Our target is a murein L,D-transpeptidase from the Terrabacteria group.

Target sequence: MNSDKTLTQLIDGPIDKDKVKIVISKSKYKLTVFYNRKPVKDYMIVMGGDPVNDKRREGDKRTPEGELKVRDLYPHKSWSKFIWINYPTQASWQKHNQAKADGEISEGDTIGGEIGLHGVPVGNDQLVTDGVNWTTGCVSLTNKDVNEIYDVMKVGTPITITH

Starting nanobody, numbered sequentially along the chain: QVQLVESGGGLVQAGGSLRLSCAASRRFFLALNMAWFRQAPGKEREFVAKIRAIDSRTTYGDSVKGRFTISRDNAEYLVYLQMDSLKPEDTAVYYCAAVGPGSSSRDPELYDYWGQGTQVTVSS

Backbone model:
């Protein structure tokens, strides 16, 4: 649901951040903000350089899938905002260790971290609008869009990332 | 096509200093995780230093801790390697490297963007 209206304009009354949930579809290049369990607005996103597969290790260029949450968030000089998510989770570790047991990744591979939602360097919104998967696993939005979603998020906001 | 270009290499006496620069052809590289690696003849590429994009936290290889400093100047689109107290063992081709936000690593195979390198030669 793409709109010229902001989240504040689309949501009737004061925003209760406890009612916000984020759902990201990697295959659709889409982030949806839910409020009070209803979808409110869709935003275009890009992600890590391997957009198909679920993250198993540091350096695989994959954006992690699963049930995550905001760990921290703040303004960022390079990307307008940074919204840190809690990868690796317990589920992330289970996937990582299974991938080692299956021989999919090497015993020496680390699980990684430093995954979040963020904007782009000033003047580079075309990375998002042209569908360029420029990160190693972070989710990237235009600076206008990351600023808008930032205003309704807090530490603990649930984020579901699916294929 | 985006390029990283190193400069500042050269010949220097042991105990001396050099400052390497890495210029990015596009602004968004300086929003990336940046690193320096080096390679001496007949040896594998060695991690020297990295500066992570999210918070500019730095990490150094054991052989250069306390002598080398990585920094970035986002306004000038530059990454620096200040090399002090140079030793003959520091003689190598020095490479600037970058990888997108998210994972960063000491493993050179995880970096996507590389400069062509600049020679540093430290005479005894």
């Amino acid at each position: 649901m793409n709109s010229d209206k902001t989240l504040t304009q689309l949501i009737d009354g004061p925003i209760d951040k406890d009612k916000v949930k984020i759902v990201i579809s990697k295959s659709k290049y889409k982030l949806t903000v839910f409020y009070n369990r209803k979808p409110v607005k869709d935003y275009m996103i890009v992600m890590g350089g391997d957009p198909v597969n679920d993250k198993r290790r540091e350096g695989d260029k994959r954006t992690p899938e699963g049930e995550l949450k905001v760990r921290d968030l703040y303004p960022h000089k390079s990307w307008s905002k940074f919204i840190w998510i809690n990868y690796p989770t317990q589920a992330s570790w289970q996937k990582h260790n299974q991938a080692k047991a299956d021989g999919e990744i090497s015993e020496g591979d680390t699980i990684g971290g430093e995954i979040g939602l963020h904007g782009v360097p000033v003047g580079n919104d075309q990375l998002v609008t042209d569908g360029v998967n420029w990160t190693t696993g972070c989710v990237s939005l235009t600076n206008k869009d990351v600023n808008e979603i930032y205003d309704v998020m807090k530490v603990g906001t649930p984020i579901t990332i699916t294929h | 096509q985006v390029q990283l270009v190193e400069s500042g290499g050269g010949l220097v006496q042991a105990g001396g200093s050099l400052r390497l620069s890495c210029a990015a052809s596009r602004r968004f590289f300086l929003a990336l995780n940046m690193a320096w690696f080096r390679q001496a003849p007949g040896k594998e590429r060695e991690f020297v230093a990295k500066i992570r994009a999210i918070d500019s936290r730095t990490t150094y290889g054991d052989s250069v801790k306390g002598r080398f400093t990585i920094s970035r100047d986002n306004a000038e689109y530059l990454v620096y390697l200040q090399m002090d107290s140079l030793k003959p063992e520091d003689t190598a081709v020095y490479y600037c490297a970058a990888v997108g936000p998210g994972s960063s690593s000491r493993d050179p195979e995880l970096y996507d963007y590389w400069g062509q390198g600049t020679q540093v030669t430290v005479s005894s």

Every structure and binding change here is computed, reflecting how a model rates each variant's interface, and none is measured.

## Round 1: Pro101 in CDR3

We begin by changing the binder's Pro101 to Phe. The proline sits against the target's Trp79, His118, Trp134 and Thr135, and its backbone hydrogen-bonds with Thr136.

The model suggests that this substitution leaves affinity far lower than before, so we keep the starting design. No reliable pose emerges, which leaves us no new contacts to inspect. My inference is that the site suits proline's compact ring and constrained backbone, and phenylalanine offers neither.

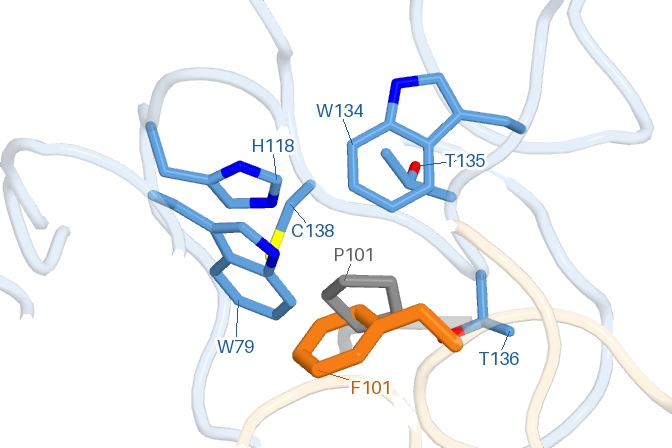
Pro101 to Phe near the target's Trp79, His118, Trp134 and Thr136, with the old side chain gray, the new one orange and target residues blue. Dashes in these pictures mark polar contacts in a single prediction; only those that persist from model to model count as bonds in the text.

## Round 2: Ile54 in CDR2

Next we take the binder's Ile54 to Val. Isoleucine rests on an aromatic patch of the target, formed by Trp79, Phe82 and Trp84, while its backbone hydrogen-bonds to His76.

I'd call this a winner for predicted binding, and it becomes the current lead. Valine keeps the same partners and the same hydrogen bond, so the contacts alone don't explain the gain. Possibly a branched hydrophobic side chain with one carbon fewer settles more comfortably among those rings.

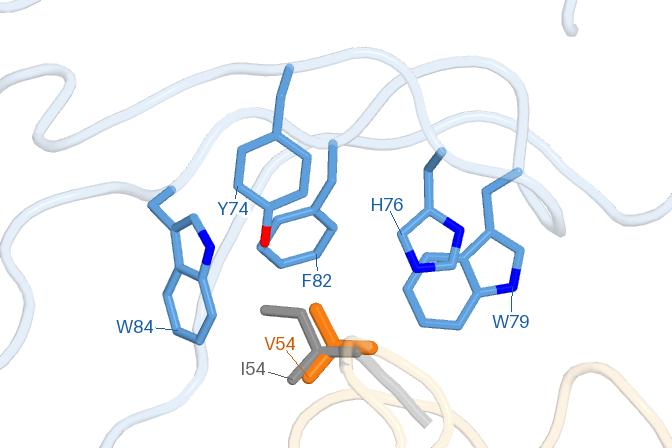
Ile54 to Val, with the target's Tyr74, His76, Trp79, Phe82 and Trp84.

## Round 3: Gly100 in CDR3

Now we change the binder's Gly100 to Tyr. In the current lead, this glycine makes a backbone hydrogen bond to the target's Thr136.

Computationally, the tyrosine variant binds far less favorably than the current lead, and we set it aside. The model cannot place it with confidence. Glycine allows close approach and unusual backbone angles, so a large ring here may crowd the target or distort the loop next to the binder's Pro101.

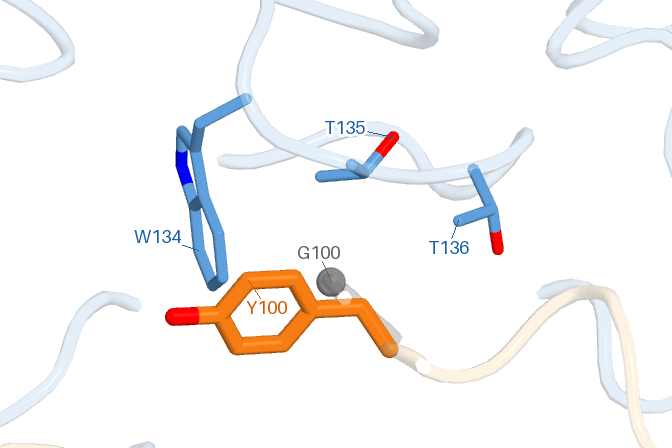
Gly100 to Tyr, with the target's Trp134, Thr135 and Thr136.

## Round 4: Arg52 in CDR2

Here the substitution is the binder's Arg52 to Tyr. The arginine lies against the target's Glu114 and forms a salt bridge with it.

This variant brings a large loss in predicted affinity, and arginine stays. There is no trustworthy pose to examine. Tyrosine can donate a hydrogen bond, but it lacks the positive charge and flexible reach that probably make arginine a good partner for glutamate.

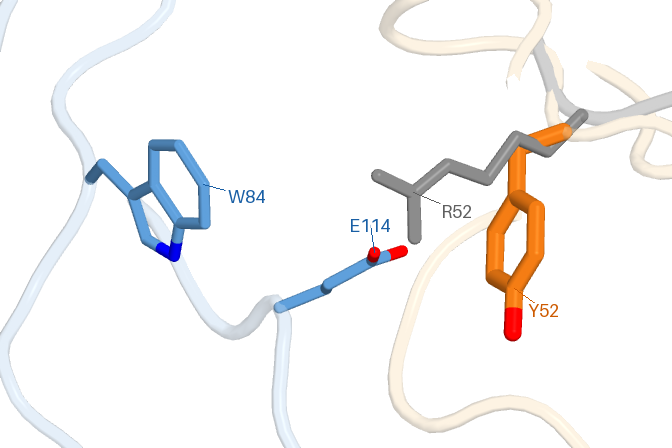
Arg52 to Tyr, with the target's Trp84 and Glu114.

## Round 5: Pro101 in CDR3

We return to the binder's Pro101 to Phe, this time with Val54 in place. The proline still touches the target's Trp79, His118, Trp134 and Thr135, and hydrogen-bonds to Thr136 through its backbone.

The model again puts affinity far lower than before, so the current lead stands. Once more it finds no convincing pose. Shortening the side chain at binder position 54 apparently does nothing to help phenylalanine fit here.

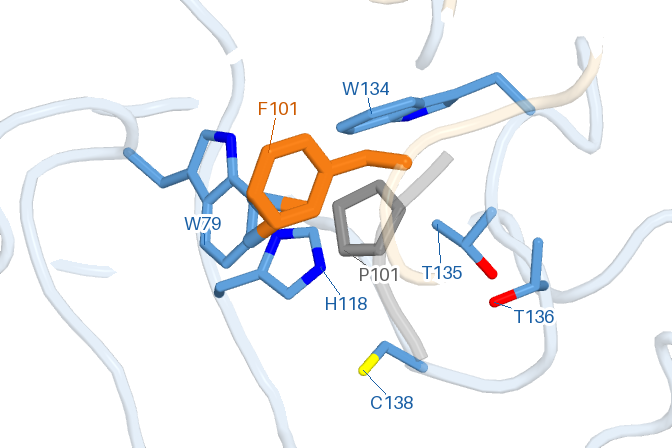
Pro101 to Phe, with the target's Trp79, His118, Trp134, Thr135, Thr136 and Cys138.

## Round 6: Ser56 in CDR2

Let's turn to the binder's Ser56 to Asp. This serine has no consistent contact with the target.

I'd count this one a winner for modelled binding, and Asp56 joins Val54 in the current lead. The aspartate makes no consistent contact at this stage either, so the reason is unclear. A longer-range attraction to positive charge on the target is one possibility.

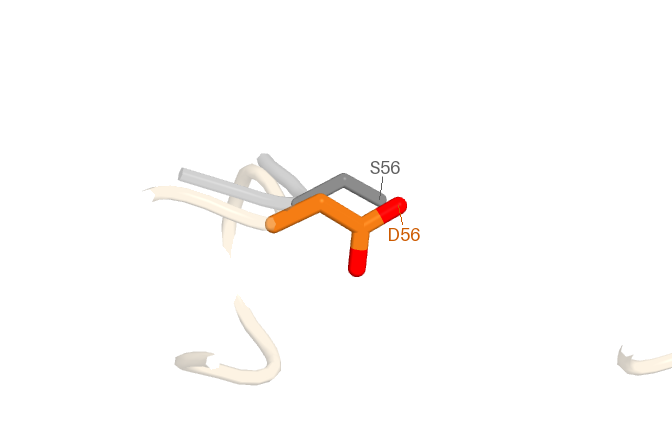
Ser56 to Asp, with no target residue close enough to be drawn.

## Round 7: Gly102 in CDR3

Now we take the binder's Gly102 to Ala. The glycine's backbone hydrogen-bonds to the target's Thr136.

In the calculation, the alanine variant binds comparably to the current lead, and we keep glycine. Alanine preserves the hydrogen bond and adds packing against the target's Glu114 and Ile115. Elsewhere, the binder's Val54 and Gly100 gain backbone hydrogen bonds to the target's Tyr74 and Thr136, respectively, and the binder's Leu110 reaches the target's Glu58.

In exchange, the binder's Val99 leaves the target's Thr136, its Pro101 leaves His118, and its Ser103 loses a hydrogen bond to the target's Gly113. There seems to be room for a methyl group, with gains and losses roughly cancelling.

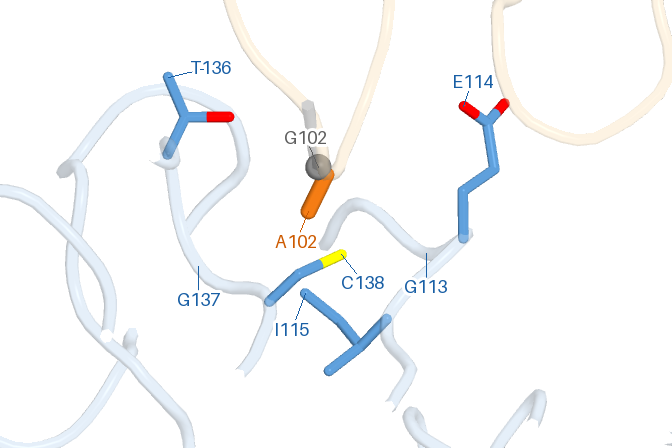
Gly102 to Ala, with the target's Gly113, Glu114, Ile115 and Thr136.

## Round 8: Asp112 in CDR3

Next comes the binder's Asp112 to Asn. The aspartate forms a salt bridge with the target's Lys61.

The result is a loss in predicted affinity, so we retain aspartate. Asparagine only grazes that lysine, and the binder's Leu110 also loses its backbone hydrogen bond to it. Because asparagine is nearly the same size and shape, the missing negative charge is the likely cause.

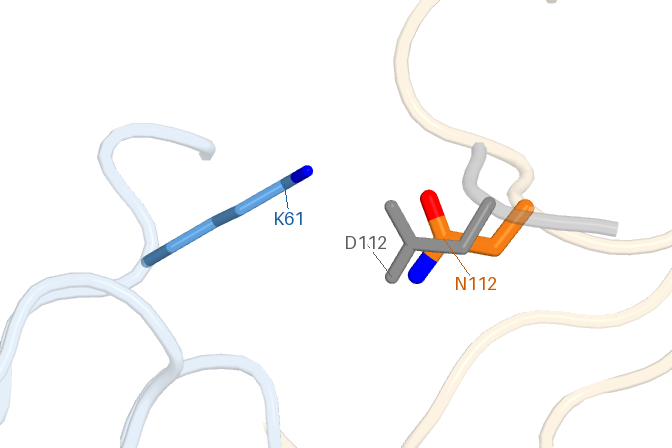
Asp112 to Asn, with the target's Lys61.

## Round 9: Pro101 in CDR3

This time we change the binder's Pro101 to Asn. Recall that proline nestles among the target's Trp79, His118, Trp134 and Thr135, with backbone hydrogen bonds to Thr136.

The model suggests that asparagine leaves affinity far below that of the current lead, and we drop it. No dependable pose appears. Since a modest polar residue fares as poorly as a large aromatic one, bulk alone is an unlikely explanation. I suspect that proline's ring both fills the site and holds the backbone in position for hydrogen bonding.

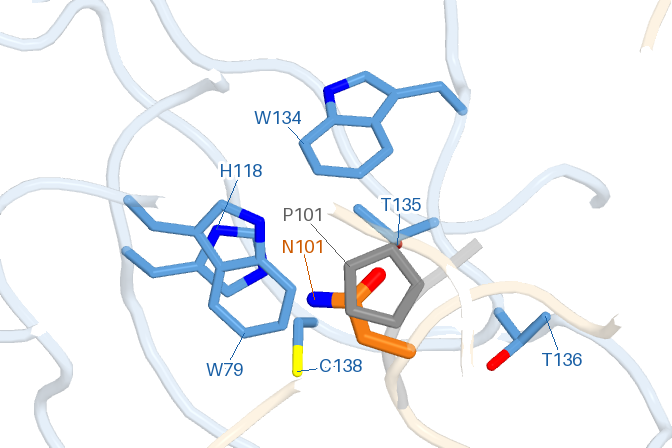
Pro101 to Asn, with the target's Trp79, His118, Trp134, Thr135 and Thr136.

## Round 10: Leu110 in CDR3

We move to the binder's Leu110 to Met. Leucine lies against the target's Gly59 and Lys61, and its backbone hydrogen-bonds to that lysine.

I'd call methionine neutral for predicted binding, so leucine stays. The new side chain no longer packs against the target's Lys61, but the Gly59 contact and the backbone bond survive. Those may be enough, and either of these similarly sized hydrophobic residues can supply them.

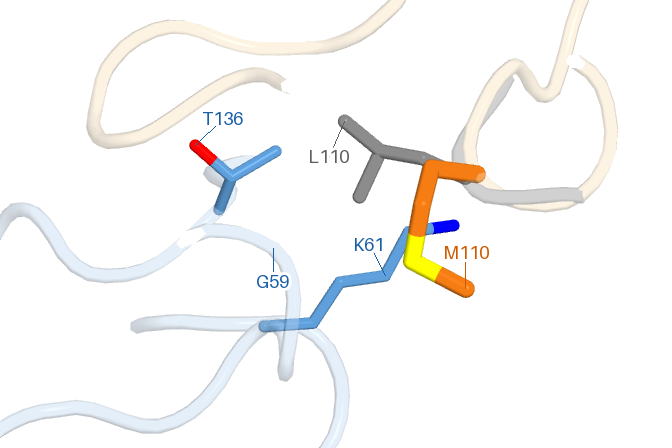
Leu110 to Met, with the target's Gly59, Lys61 and Thr136.

## Round 11: Ala31 in CDR1

Now consider the binder's Ala31 to Phe. Alanine touches the target's Trp79 and Pro121, and makes a backbone hydrogen bond to that tryptophan.

Computationally, this variant binds less favorably than the current lead, and we leave it behind. Phenylalanine contacts the target's Ser78 and Pro121 but loses hold of Trp79 entirely. Over in CDR3, the binder's Gly100 gains a hydrogen bond to the target's Thr136, while its Val99 stops packing there. The binder's Ser103 and Leu110 also lose their hydrogen bonds to the target's Gly113 and Lys61. The larger side chain probably nudges the whole nanobody out of its close fit.

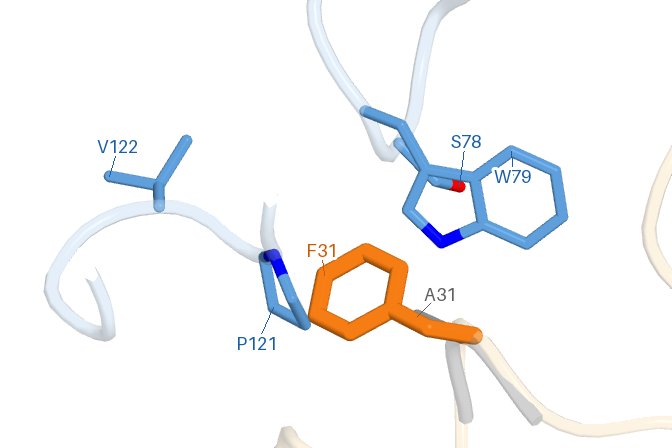
Ala31 to Phe, with the target's Ser78, Trp79, Pro121 and Val122.

## Round 12: Val54 in CDR2

Here we take the binder's Val54 to Trp. Valine sits on the target's Trp79, Phe82 and Trp84, with its backbone bonded to His76.

This variant shows a large drop in predicted affinity, so valine remains. The model settles on no clear pose. Aromatic neighbors can favor another ring, but only if there is space. With valine ahead of isoleucine and tryptophan far behind, I read this as a tight site suited to a small hydrophobic residue.

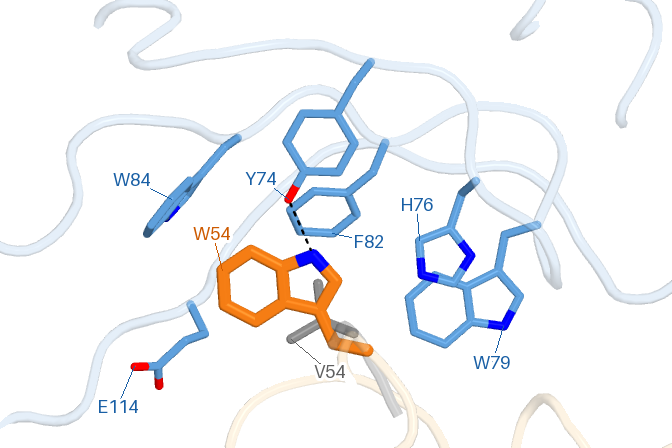
Val54 to Trp, with the target's Tyr74, His76, Trp79, Phe82 and Trp84.

## Round 13: Arg26 in CDR1

Next we change the binder's Arg26 to Ser. This arginine makes no lasting contact with the target.

The model suggests that serine leaves affinity far lower than before, and we keep arginine. Serine makes no lasting contact either, but its neighbors shift. The binder's Arg27 gains a hydrogen bond to the backbone of the target's Val122, its Leu30 meets Pro121, and its Ala31 meets Trp134. Meanwhile, the binder's Ala31 loses its hydrogen bond to the target's Trp79, and its Leu32 comes off Trp134.

Arg26 may help shape CDR1, though these contacts don't fully account for so large an effect.

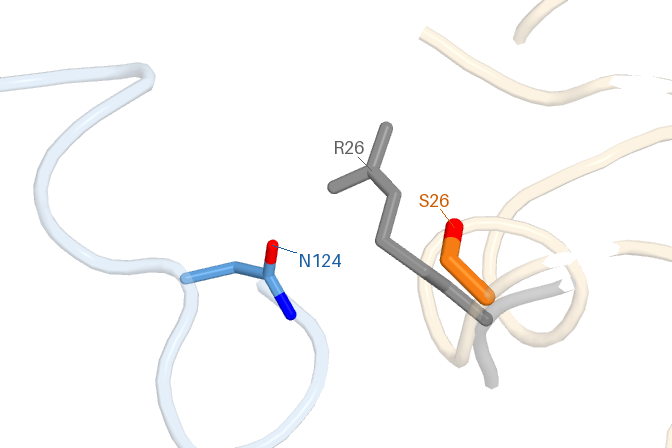
Arg26 to Ser, with the target's Asn124.

## Round 14: Ser103 in CDR3

Now we take the binder's Ser103 to Asp. Serine touches the target's Glu58 and hydrogen-bonds to the backbone of Gly113, while its own backbone bonds to Thr136.

I'd call this a winner for predicted binding, and we carry Asp103 into the current lead. Aspartate keeps those interactions and adds a salt bridge to the target's Lys55, packing against Gly112, and a hydrogen bond to the backbone of Gly59. The binder's Gly102 does lose its bond to the target's Thr136. The carboxylate seems to repay that cost by pairing with the lysine and accepting hydrogen bonds from the target's loops.

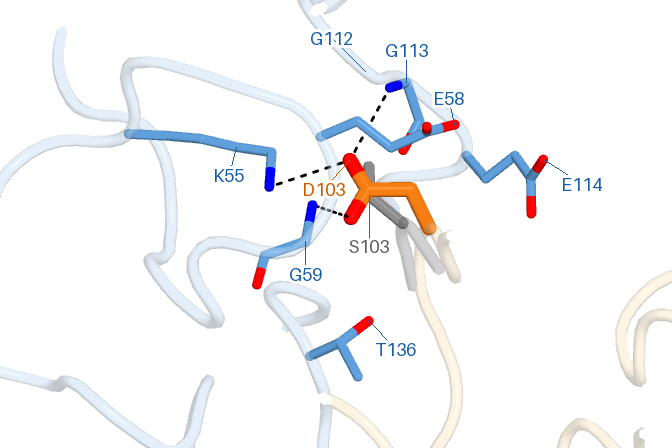
Ser103 to Asp, with the target's Lys55, Glu58, Gly59, Gly112, Gly113 and Thr136.

## Round 15: Ala53 in CDR2

We turn to the binder's Ala53 to Asp. The alanine rests against the target's Trp79.

In the model, this variant binds far less favorably than the current lead, and alanine stays. Aspartate still touches the target's Trp79, but it brings a negative charge close to Glu114. The binder's Asp103 also loses its hydrogen bond to the target's Gly113, and its Ser105 loses contact with Glu58. Repulsion between like charges is the likely trouble, with effects reaching into CDR3.

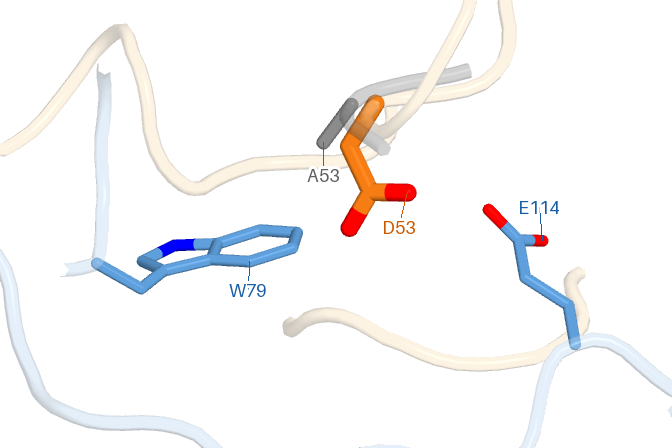
Ala53 to Asp, with the target's Trp79 and Glu114.

## What this target wants

Our best design carries Ile54 to Val, Ser56 to Asp and Ser103 to Asp. It is predicted to bind far better than the starting nanobody, with a confidently modelled interface. In this complex, the binder's Asp56 forms a salt bridge with the target's Lys77, which may hint at why it helped earlier.

Final sequence: QVQLVESGGGLVQAGGSLRLSCAASRRFFLALNMAWFRQAPGKEREFVAKIRAVDDRTTYGDSVKGRFTISRDNAEYLVYLQMDSLKPEDTAVYYCAAVGPGDSSRDPELYDYWGQGTQVTVSS

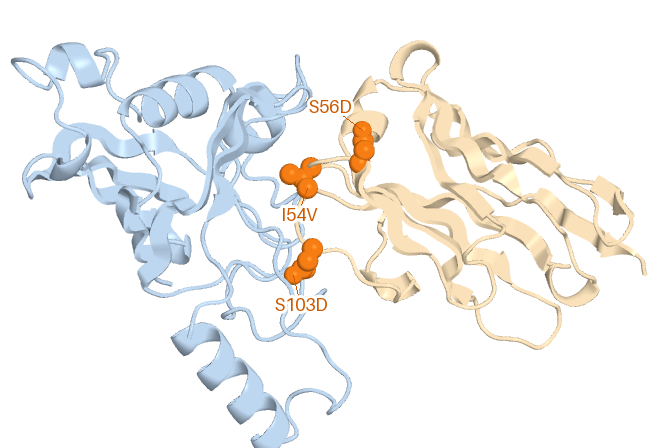
The whole final complex, with the target pale blue, the binder pale orange and the side chains that differ from the start as orange spheres.

The predictions favor compact side chains against the target's aromatic surface. On the binder, that means proline at 101 beside its backbone bonds to the target's Thr136, valine at 54 on the aromatic patch, and alanine at 31 and 53 against the target's Trp79. Glycine suits binder position 100, while 102 accepts glycine or alanine, and 110 takes leucine or methionine. The binder's Phe28 and Leu32 also pack against the target's Trp134, though neither was varied.

Around that core, the predictions favor matched charges: the binder's Arg52 with the target's Glu114, and its aspartates at 103, 112 and, more tentatively, 56 with the target's Lys55, Lys61 and Lys77. They argue against large rings at binder positions 31, 54, 100 and 101, against giving up the charge at 52 or 112, and against an acid at 53 beside the target's Glu114. They also favor keeping the binder's Arg26, since even a residue with no lasting target contact may support the loop that does the binding.